Engineer: The target is a DUF2642 domain-containing protein from Bacillaceae: MSTNNGGVLDILRKLAPGAPVAEIYLRGKKVPLVNYVTMTGDLVFFNGPNCEVCVFEVADINGVCFLPVEAD

The starting antibody Fv is: VH: EVKLVESGGGLVKPGGSLKLSCAASGFTFSSYKMSWVRQTPEKRLEWVATITVLGNLSYSLDSVKGRFTFFRDNARNTLYLQMSSLRSEDTAMYFCSREDRDTGLDYWGQGTLVTVSS VL: DVLMTQTPLSLPVGLGDQASISCRSSQSLEDMFGTNWLEWYLQKPGQSPKLLIYKASNRFSGVPDRFSGSGSGTDFTLKISRVEAEDLGVYYCFQSLFMPPTFGGGTKLEIK

Backbone model:
Amino acid sequence: MSTNNGGVLDILRKLAPGAPVAEIYLRGKKVPLVNYVTMTGDLVFFNGPNCEVCVFEVADINGVCFLPVEAD
Amino acid sequence: EVKLVESGGGLVKPGGSLKLSCAASGFTFSSYKMSWVRQTPEKRLEWVATITVLGNLSYSLDSVKGRFTFFRDNARNTLYLQMSSLRSEDTAMYFCSREDRDTGLDYWGQGTLVTVSS
Amino acid sequence: DVLMTQTPLSLPVGLGDQASISCRSSQSLEDMFGTNWLEWYLQKPGQSPKLLIYKASNRFSGVPDRFSGSGSGTDFTLKISRVEAEDLGVYYCFQSLFMPPTFGGGTKLEIK
Repeated sequence: MSTNNGGVLDILRKLAPGAPVAEIYLRGKKVPLVNYVTMTGDLVFFNGPNCEVCVFEVADINGVCFLPVEAD
Repeated sequence: EVKLVESGGGLVKPGGSLKLSCAASGFTFSSYKMSWVRQTPEKRLEWVATITVLGNLSYSLDSVKGRFTFFRDNARNTLYLQMSSLRSEDTAMYFCSREDRDTGLDYWGQGTLVTVSS
Repeated sequence: DVLMTQTPLSLPVGLGDQASISCRSSQSLEDMFGTNWLEWYLQKPGQSPKLLIYKASNRFSGVPDRFSGSGSGTDFTLKISRVEAEDLGVYYCFQSLFMPPTFGGGTKLEIK
């Protein structure tokens, strides 16, 4: 894993369970999501839009977008 | 009454620099990703970059990486594009646009013209 | 990069006619949850582009119901049931599934 993924990885490491996540980019392809669940080792877990738990390799994530916790 | 107004375009020689601004009003600017899209003289549309709500990440065309810097000032409701090492192929009308997760590029400014000519 | 091919390049119509514009992508625009990330934009003369259709078939707020989008995967269509003068301009399809997101080359809707 290159240190250029460090920005995304560092952000993911700071998320609390349930943190809203709008989408990730998985090798350049958008994956719309609902929220972060957890991260263990090289794997990260999210809830998807159809009540799925989705699991990805952290190394394959090259982008993450959030919704703000408060709109105002 | 979402409003986006670009500025800072002009005529510049190859290798030159420009800084574009996009002033936003009528919505909670800090809640939206913002994008730059350009339109060439041939009327082709080309996505250039998207910047995340916090401004801590941006995604851009490979052809502009290292030459264009994207940032936002959420306190001033303003999106910025710093261009350097400009090339003739960067000649275009530059639009800023608000990006909604579901609907896409839902509101656009009127554009600011950048001309790169020797 | 995902290539977006629009046909026709120019579409002359009479007012009141139906118009149909095609967009084909080089890769499927359907995500792993079944959503097609295809948008249609209209750029009227002298104006910036405006969003018409998102997720292949949903009309954006304020878009008249004479506009409809359909299709999935790699083949998408925009139809205008009764063309009005205000509908003239260039229509672009756009995919937002793959980075970089990419536009089609445009279809100019003009008076015959």

Analyst: All structures and outcomes here are computed, not measured, with each effect judged by comparing predicted interfaces.

Engineer: Numbering sequentially along the heavy chain (HC) and light chain (LC), how does a candidate fare with tyrosine in place of HC Lys33 and leucine in place of LC Trp37?

Analyst: It is strongly disfavored by the calculation. Lys33 forms a salt bridge with target Glu23 and touches Cys65, while Trp37 rests against target Lys30 and Pro32. With the charge gone and the ring replaced, no reliable complex emerges. Either swap could be responsible.

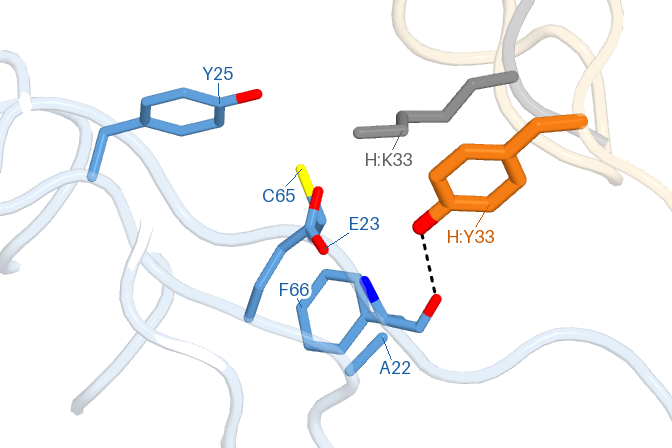
Tyrosine in place of HC Lys33 near target Glu23 and Cys65, with the old side chain gray, the new orange and the target blue. Each close-up shows one of several predicted models, with close polar atoms joined by dashes; a bond that most other predictions lack is treated as absent in the text.

Engineer: What about glycine in place of HC Arg101, with phenylalanine in place of LC Trp37?

Analyst: That underperforms badly in silico. Arg101, in CDR-H3, hydrogen-bonds to the backbone of target Ala22 and Leu33, which glycine has no side chain to reach. Trp37 shrinks too, and the binding arrangement becomes uncertain, so the effects cannot be separated.

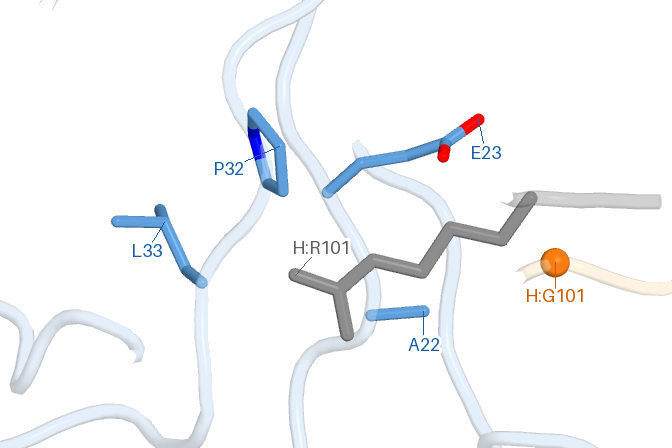
Glycine in place of HC Arg101, near target Ala22 and Leu33.

Engineer: And tyrosine in place of HC Leu54?

Analyst: The score is essentially unchanged. This CDR-H2 leucine has no lasting contact, and tyrosine only grazes the target loop from Phe66 to Val69. HC Val53 gains contact with target Pro68, without evident benefit.

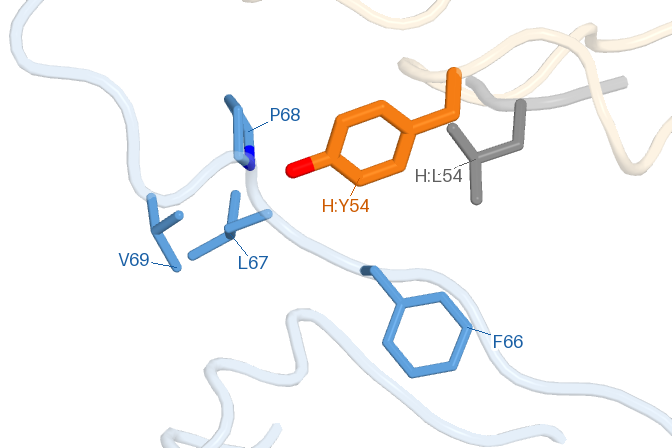
Tyrosine in place of HC Leu54, beside target Phe66 through Val69.

Engineer: Suppose we put aspartate in place of HC Tyr59 and phenylalanine in place of LC Leu97?

Analyst: The candidate ties with the start, which remains the running best. Aspartate gives up tyrosine's contact with target Gly63 and its hydrogen bond to the Val64 backbone. Phenylalanine, like leucine, lies against target Lys29 and Lys30 and keeps a backbone bond to Lys30. Tyr59 may be dispensable here, or the swaps may offset each other.

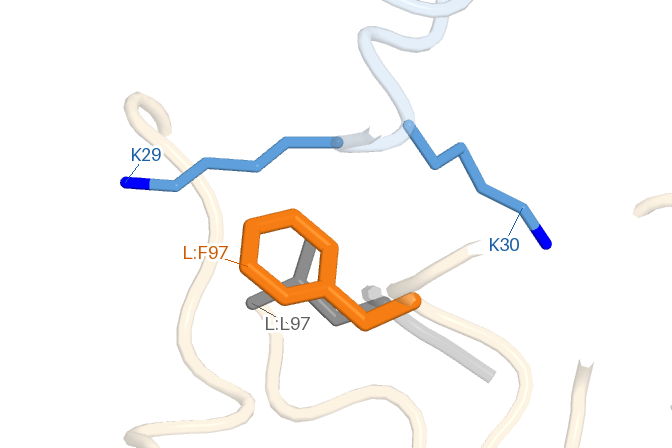
Phenylalanine in place of LC Leu97, beside target Lys29 and Lys30.

Engineer: How about arginine in place of LC Met32?

Analyst: It is far inferior by the score. This CDR-L1 methionine sits against target Val31, and with arginine the prediction finds no dependable placement. A charged group probably suits that nonpolar contact poorly.

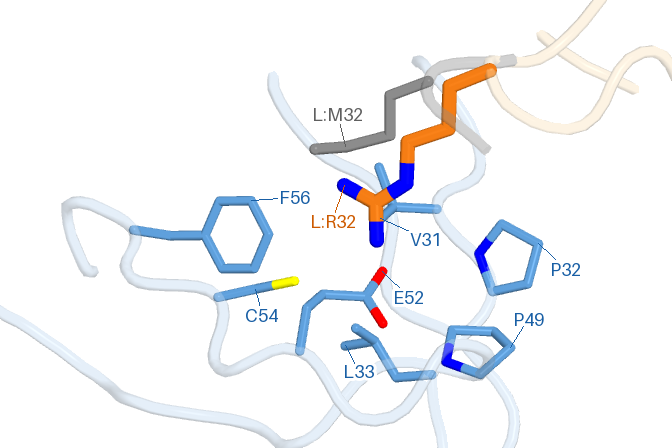
Arginine in place of LC Met32, near target Val31, Pro32 and Leu33.

Engineer: What happens with aspartate in place of HC Thr52 and tryptophan in place of LC Phe33?

Analyst: The calculation favors the pair, which becomes the running best. Thr52 only brushes target Val64 and Cys65, and aspartate makes no stable contact. Tryptophan keeps phenylalanine's contacts with target Pro32, Pro49, Glu52 and Cys54, trades Val31 for Gly48, and hydrogen-bonds to the Pro32 backbone. Its ring NH offers a plausible explanation, though neither swap is tested alone.

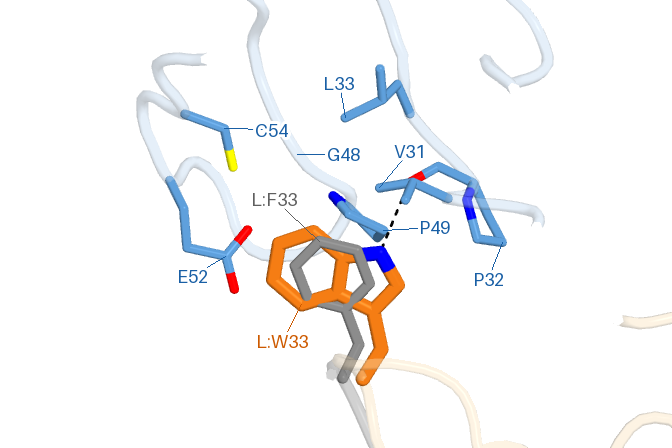
Tryptophan in place of LC Phe33, among target Pro32, Gly48, Pro49, Glu52 and Cys54.

Engineer: And proline in place of HC Gly55?

Analyst: It outperforms the running best in silico and is carried forward. Neither residue holds the target directly, but HC Asp52 now hydrogen-bonds to the backbone of target Phe66, and HC Val53 and Leu54 settle against that residue. Proline restricts the backbone, so it may hold CDR-H2 in a shape that fits.

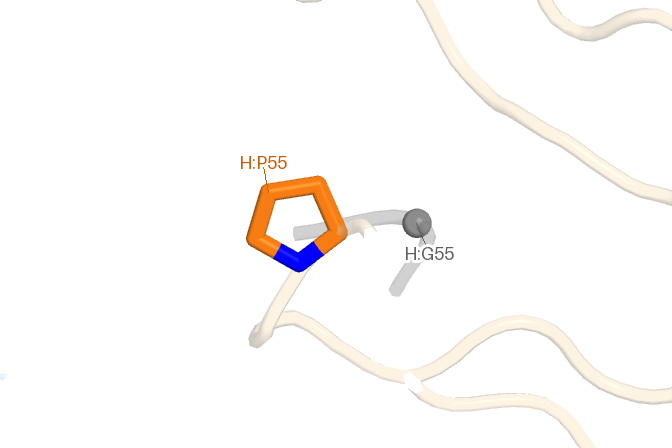
Proline in place of HC Gly55, with no target residue close enough to draw.

Engineer: Next door, what about glycine in place of HC Asn56?

Analyst: The calculation is indifferent, so asparagine stays. Neither residue makes a persistent target contact, so there seems little to lose.

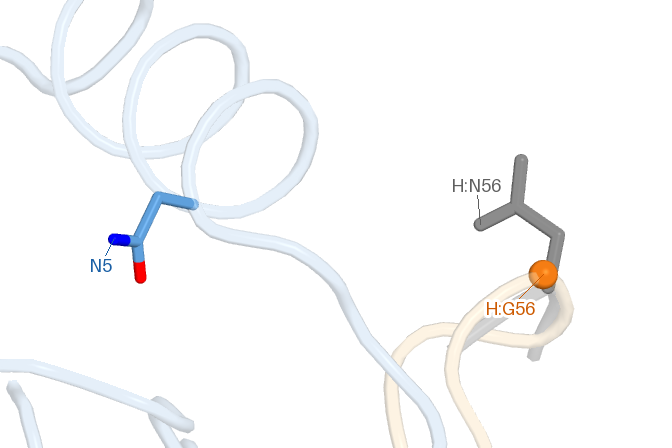
Glycine in place of HC Asn56, near target Asn5.

Engineer: What does aspartate in place of LC Phe98 do?

Analyst: It comes out about level and is not kept. In CDR-L3, nonpolar contact with target Lys29 gives way to a salt bridge, and LC Gln27 also hydrogen-bonds to that lysine. However, LC Leu97 stops leaning on target Lys29 and Lys30, which may cancel the gain.

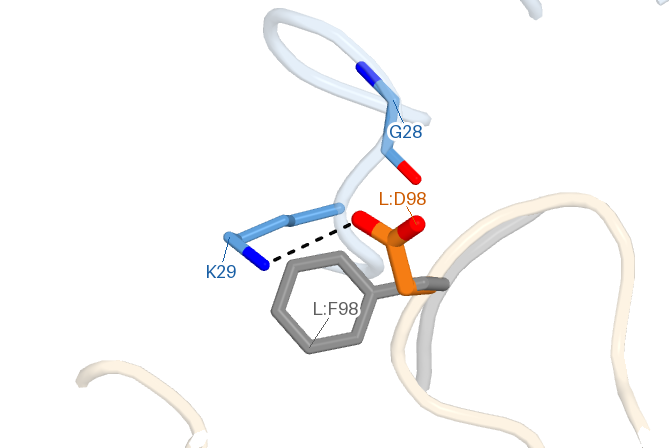
Aspartate in place of LC Phe98, beside target Gly28 and Lys29.

Engineer: And arginine in place of HC Tyr59?

Analyst: That underperforms in silico. In the running best, tyrosine touches target Met1, Thr3 and Gly63 and bonds to the Val64 backbone. Arginine contacts target Tyr25 instead, while HC Lys65 loses target Ser2 and LC Met99 loses target Met1. Since aspartate was tolerated in an earlier pair, the cost may lie in disturbing these N-terminal contacts.

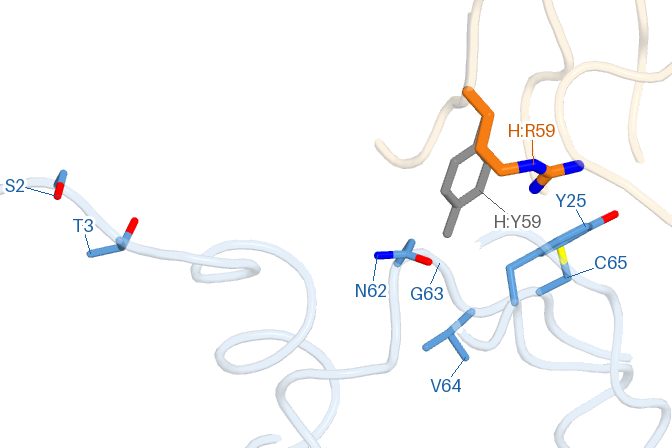
Arginine in place of HC Tyr59, near target Thr3, Tyr25, Gly63 and Val64.

Engineer: How does phenylalanine in place of HC Asp52 fare?

Analyst: The calculation disfavors it heavily. The ring reaches target Cys65 but cannot make aspartate's hydrogen bond to the Phe66 backbone. HC Val53 and Leu57 also lose target Phe66, suggesting that a bulky residue here unseats the loop.

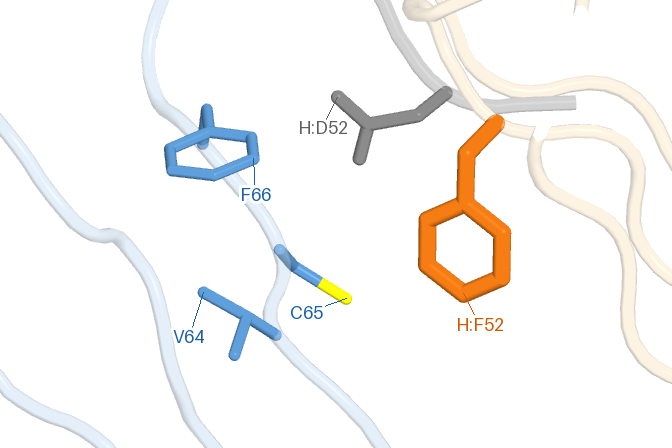
Phenylalanine in place of HC Asp52, beside target Val64, Cys65 and Phe66.

Engineer: What about asparagine in place of LC Ser96?

Analyst: The score hardly moves, and serine stays. Both residues hydrogen-bond to target Lys30 through their own backbone, which probably explains the tolerance.

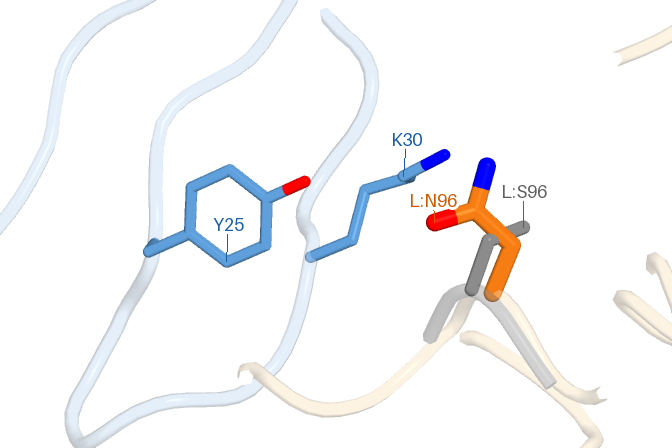
Asparagine in place of LC Ser96, near target Tyr25 and Lys30.

Engineer: Take threonine in place of HC Val53, tyrosine in place of HC Leu54, glutamate in place of HC Leu57 and glutamine in place of LC Leu97. What then?

Analyst: The candidate is much inferior by the score. Tyr54 keeps contact with target Phe66, but Thr53 only skims it and loses Pro68, Glu57 shifts to target Ile11, and HC Asp52 loses its backbone bond. Gln97 retains the backbone bond to target Lys30 but no longer lies against it. Polar residues at the nonpolar Phe66 patch are a likely cause, though no swap is isolated.

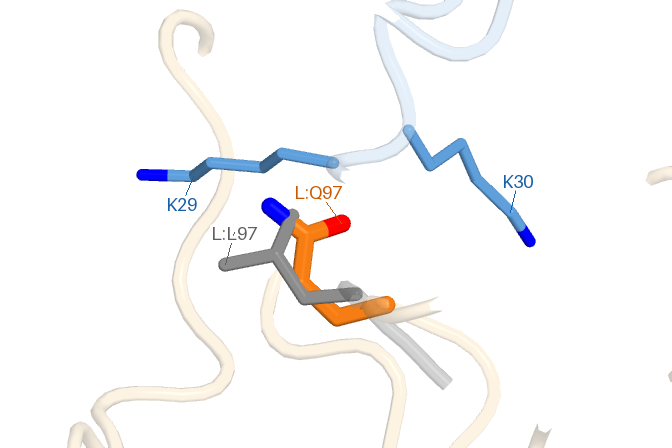
Glutamine in place of LC Leu97, beside target Lys29 and Lys30.

Engineer: And phenylalanine in place of HC Leu57, alone?

Analyst: It is disfavored by the calculation. Leucine contacts target Phe66, whereas phenylalanine meets target Asn5 and Ile11. HC Asp52's bond to the target disappears, along with contacts to target Met1 and Ser2. Being nonpolar is apparently not enough, and leucine's shape may fit better.

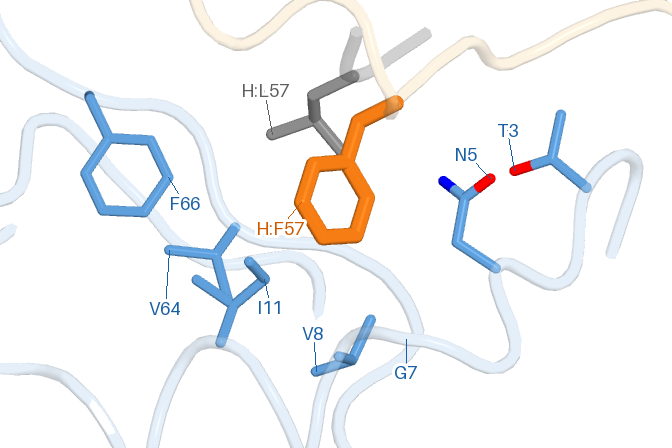
Phenylalanine in place of HC Leu57, near target Asn5, Ile11 and Phe66.

Engineer: What about asparagine in place of HC Ser31, tyrosine in place of HC Leu54, serine in place of LC Leu97 and aspartate in place of LC Phe98?

Analyst: This set is superior by the score and becomes the running best. Asn31 keeps contact with target Pro68 and adds a hydrogen bond to Asp72. Tyr54 extends from target Phe66 to Ile11. Ser97 trades nonpolar contact for a hydrogen bond to target Lys29, keeping the backbone bond to Lys30, while Asp98 forms a salt bridge with Lys29. Tyr54 and Asp98 were each neutral alone in earlier candidates, so the gain may come from the other swaps or the combination.

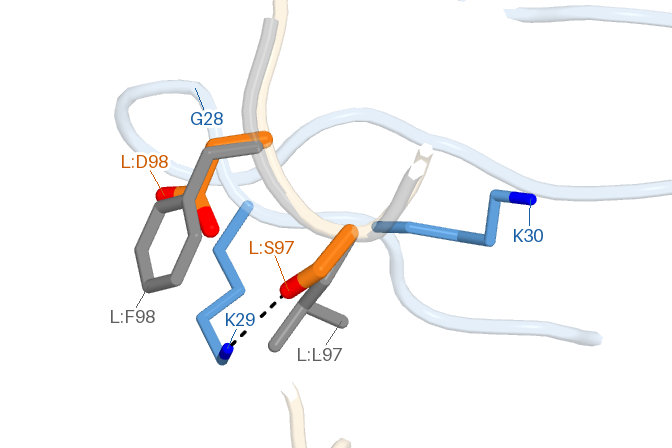
Serine in place of LC Leu97 and aspartate in place of LC Phe98, beside target Gly28, Lys29 and Lys30.

Engineer: Suppose we put lysine in place of HC Thr28, phenylalanine in place of LC Trp33, alanine in place of LC Trp37 and phenylalanine in place of LC Asp98?

Analyst: It underperforms by a wide margin in silico. Lys28 loses threonine's hydrogen bond to target Asp72, and Phe33 cannot bond to the target's Pro32 backbone. Ala37 leaves target Pro32 and scarcely reaches Lys30, while Phe98 forfeits the salt bridge to target Lys29. Any of these losses could contribute.

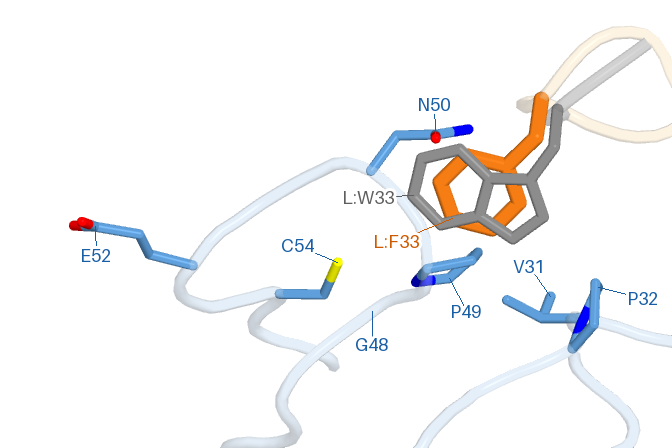
Phenylalanine in place of LC Trp33, near target Val31, Pro32, Pro49 and Cys54.

Engineer: And glutamate in place of HC Phe27, with isoleucine in place of each of HC Ser58, HC Tyr59 and LC Glu30?

Analyst: That is inferior by the score. Positions 27 and 58 have little or no target contact before or after, and LC Ile30 keeps the backbone bond to target Lys29. Ile59 loses target Thr3, Gly63 and the Val64 bond, and neighboring contacts with target Met1 and Ser2 go too. This resembles the arginine result, though the other swaps may share the cost.

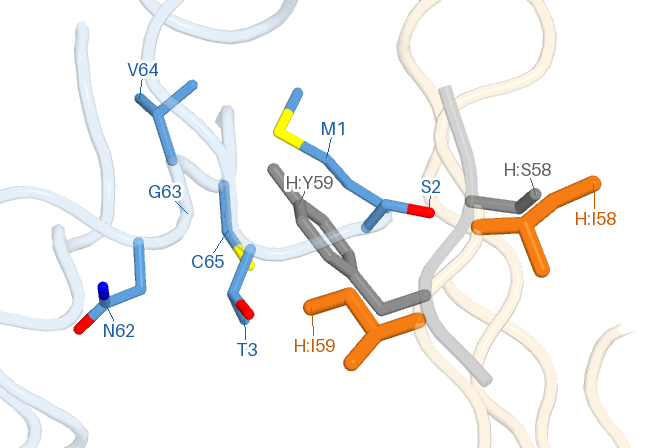
Isoleucine in place of HC Tyr59 and HC Ser58, near target Ser2, Thr3, Gly63 and Val64.

Engineer: Which design comes out best overall?

Analyst: The one carrying HC Asn31, Asp52, Tyr54 and Pro55 with LC Trp33, Ser97 and Asp98. It far outperforms the start in silico, and its interface is confidently predicted.

Its sequence is: VH: EVKLVESGGGLVKPGGSLKLSCAASGFTFSNYKMSWVRQTPEKRLEWVATIDVYPNLSYSLDSVKGRFTFFRDNARNTLYLQMSSLRSEDTAMYFCSREDRDTGLDYWGQGTLVTVSS VL: DVLMTQTPLSLPVGLGDQASISCRSSQSLEDMWGTNWLEWYLQKPGQSPKLLIYKASNRFSGVPDRFSGSGSGTDFTLKISRVEAEDLGVYYCFQSSDMPPTFGGGTKLEIK

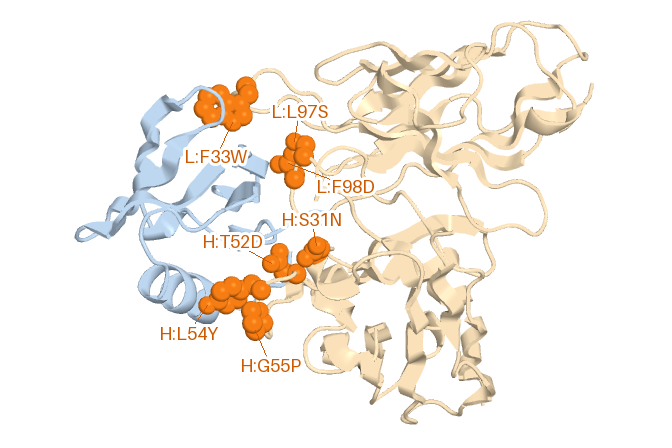
The final complex, with the target pale blue, the binder pale orange and changed side chains as orange spheres.

Engineer: So what does this target want from a binder?

Analyst: The predictions favor a CDR-H2 shaped around target Phe66, with aspartate at HC 52 for the backbone bond, proline at 55, and Val53, Tyr54 and Leu57 supplying nonpolar contact. They also favor keeping HC Tyr59 by the target's Val64 and N-terminus.

On the LC, they favor nonpolar Met32 against target Val31 and tryptophans at 33 and 37 around target Pro32. Polar Ser97 and acidic Asp98 suit target Lys29, as HC Thr28 and Asn31 suit target Asp72, though this evidence comes from combinations. HC Lys33 and Arg101 look worth keeping for target Glu23 and the Ala22 and Leu33 backbone, but each was changed only alongside LC Trp37.

The predictions argue against arginine at LC 32 or HC 59, phenylalanine at HC 52 or 57, and combinations that shrink LC Trp37 or make the contacts with target Phe66 polar.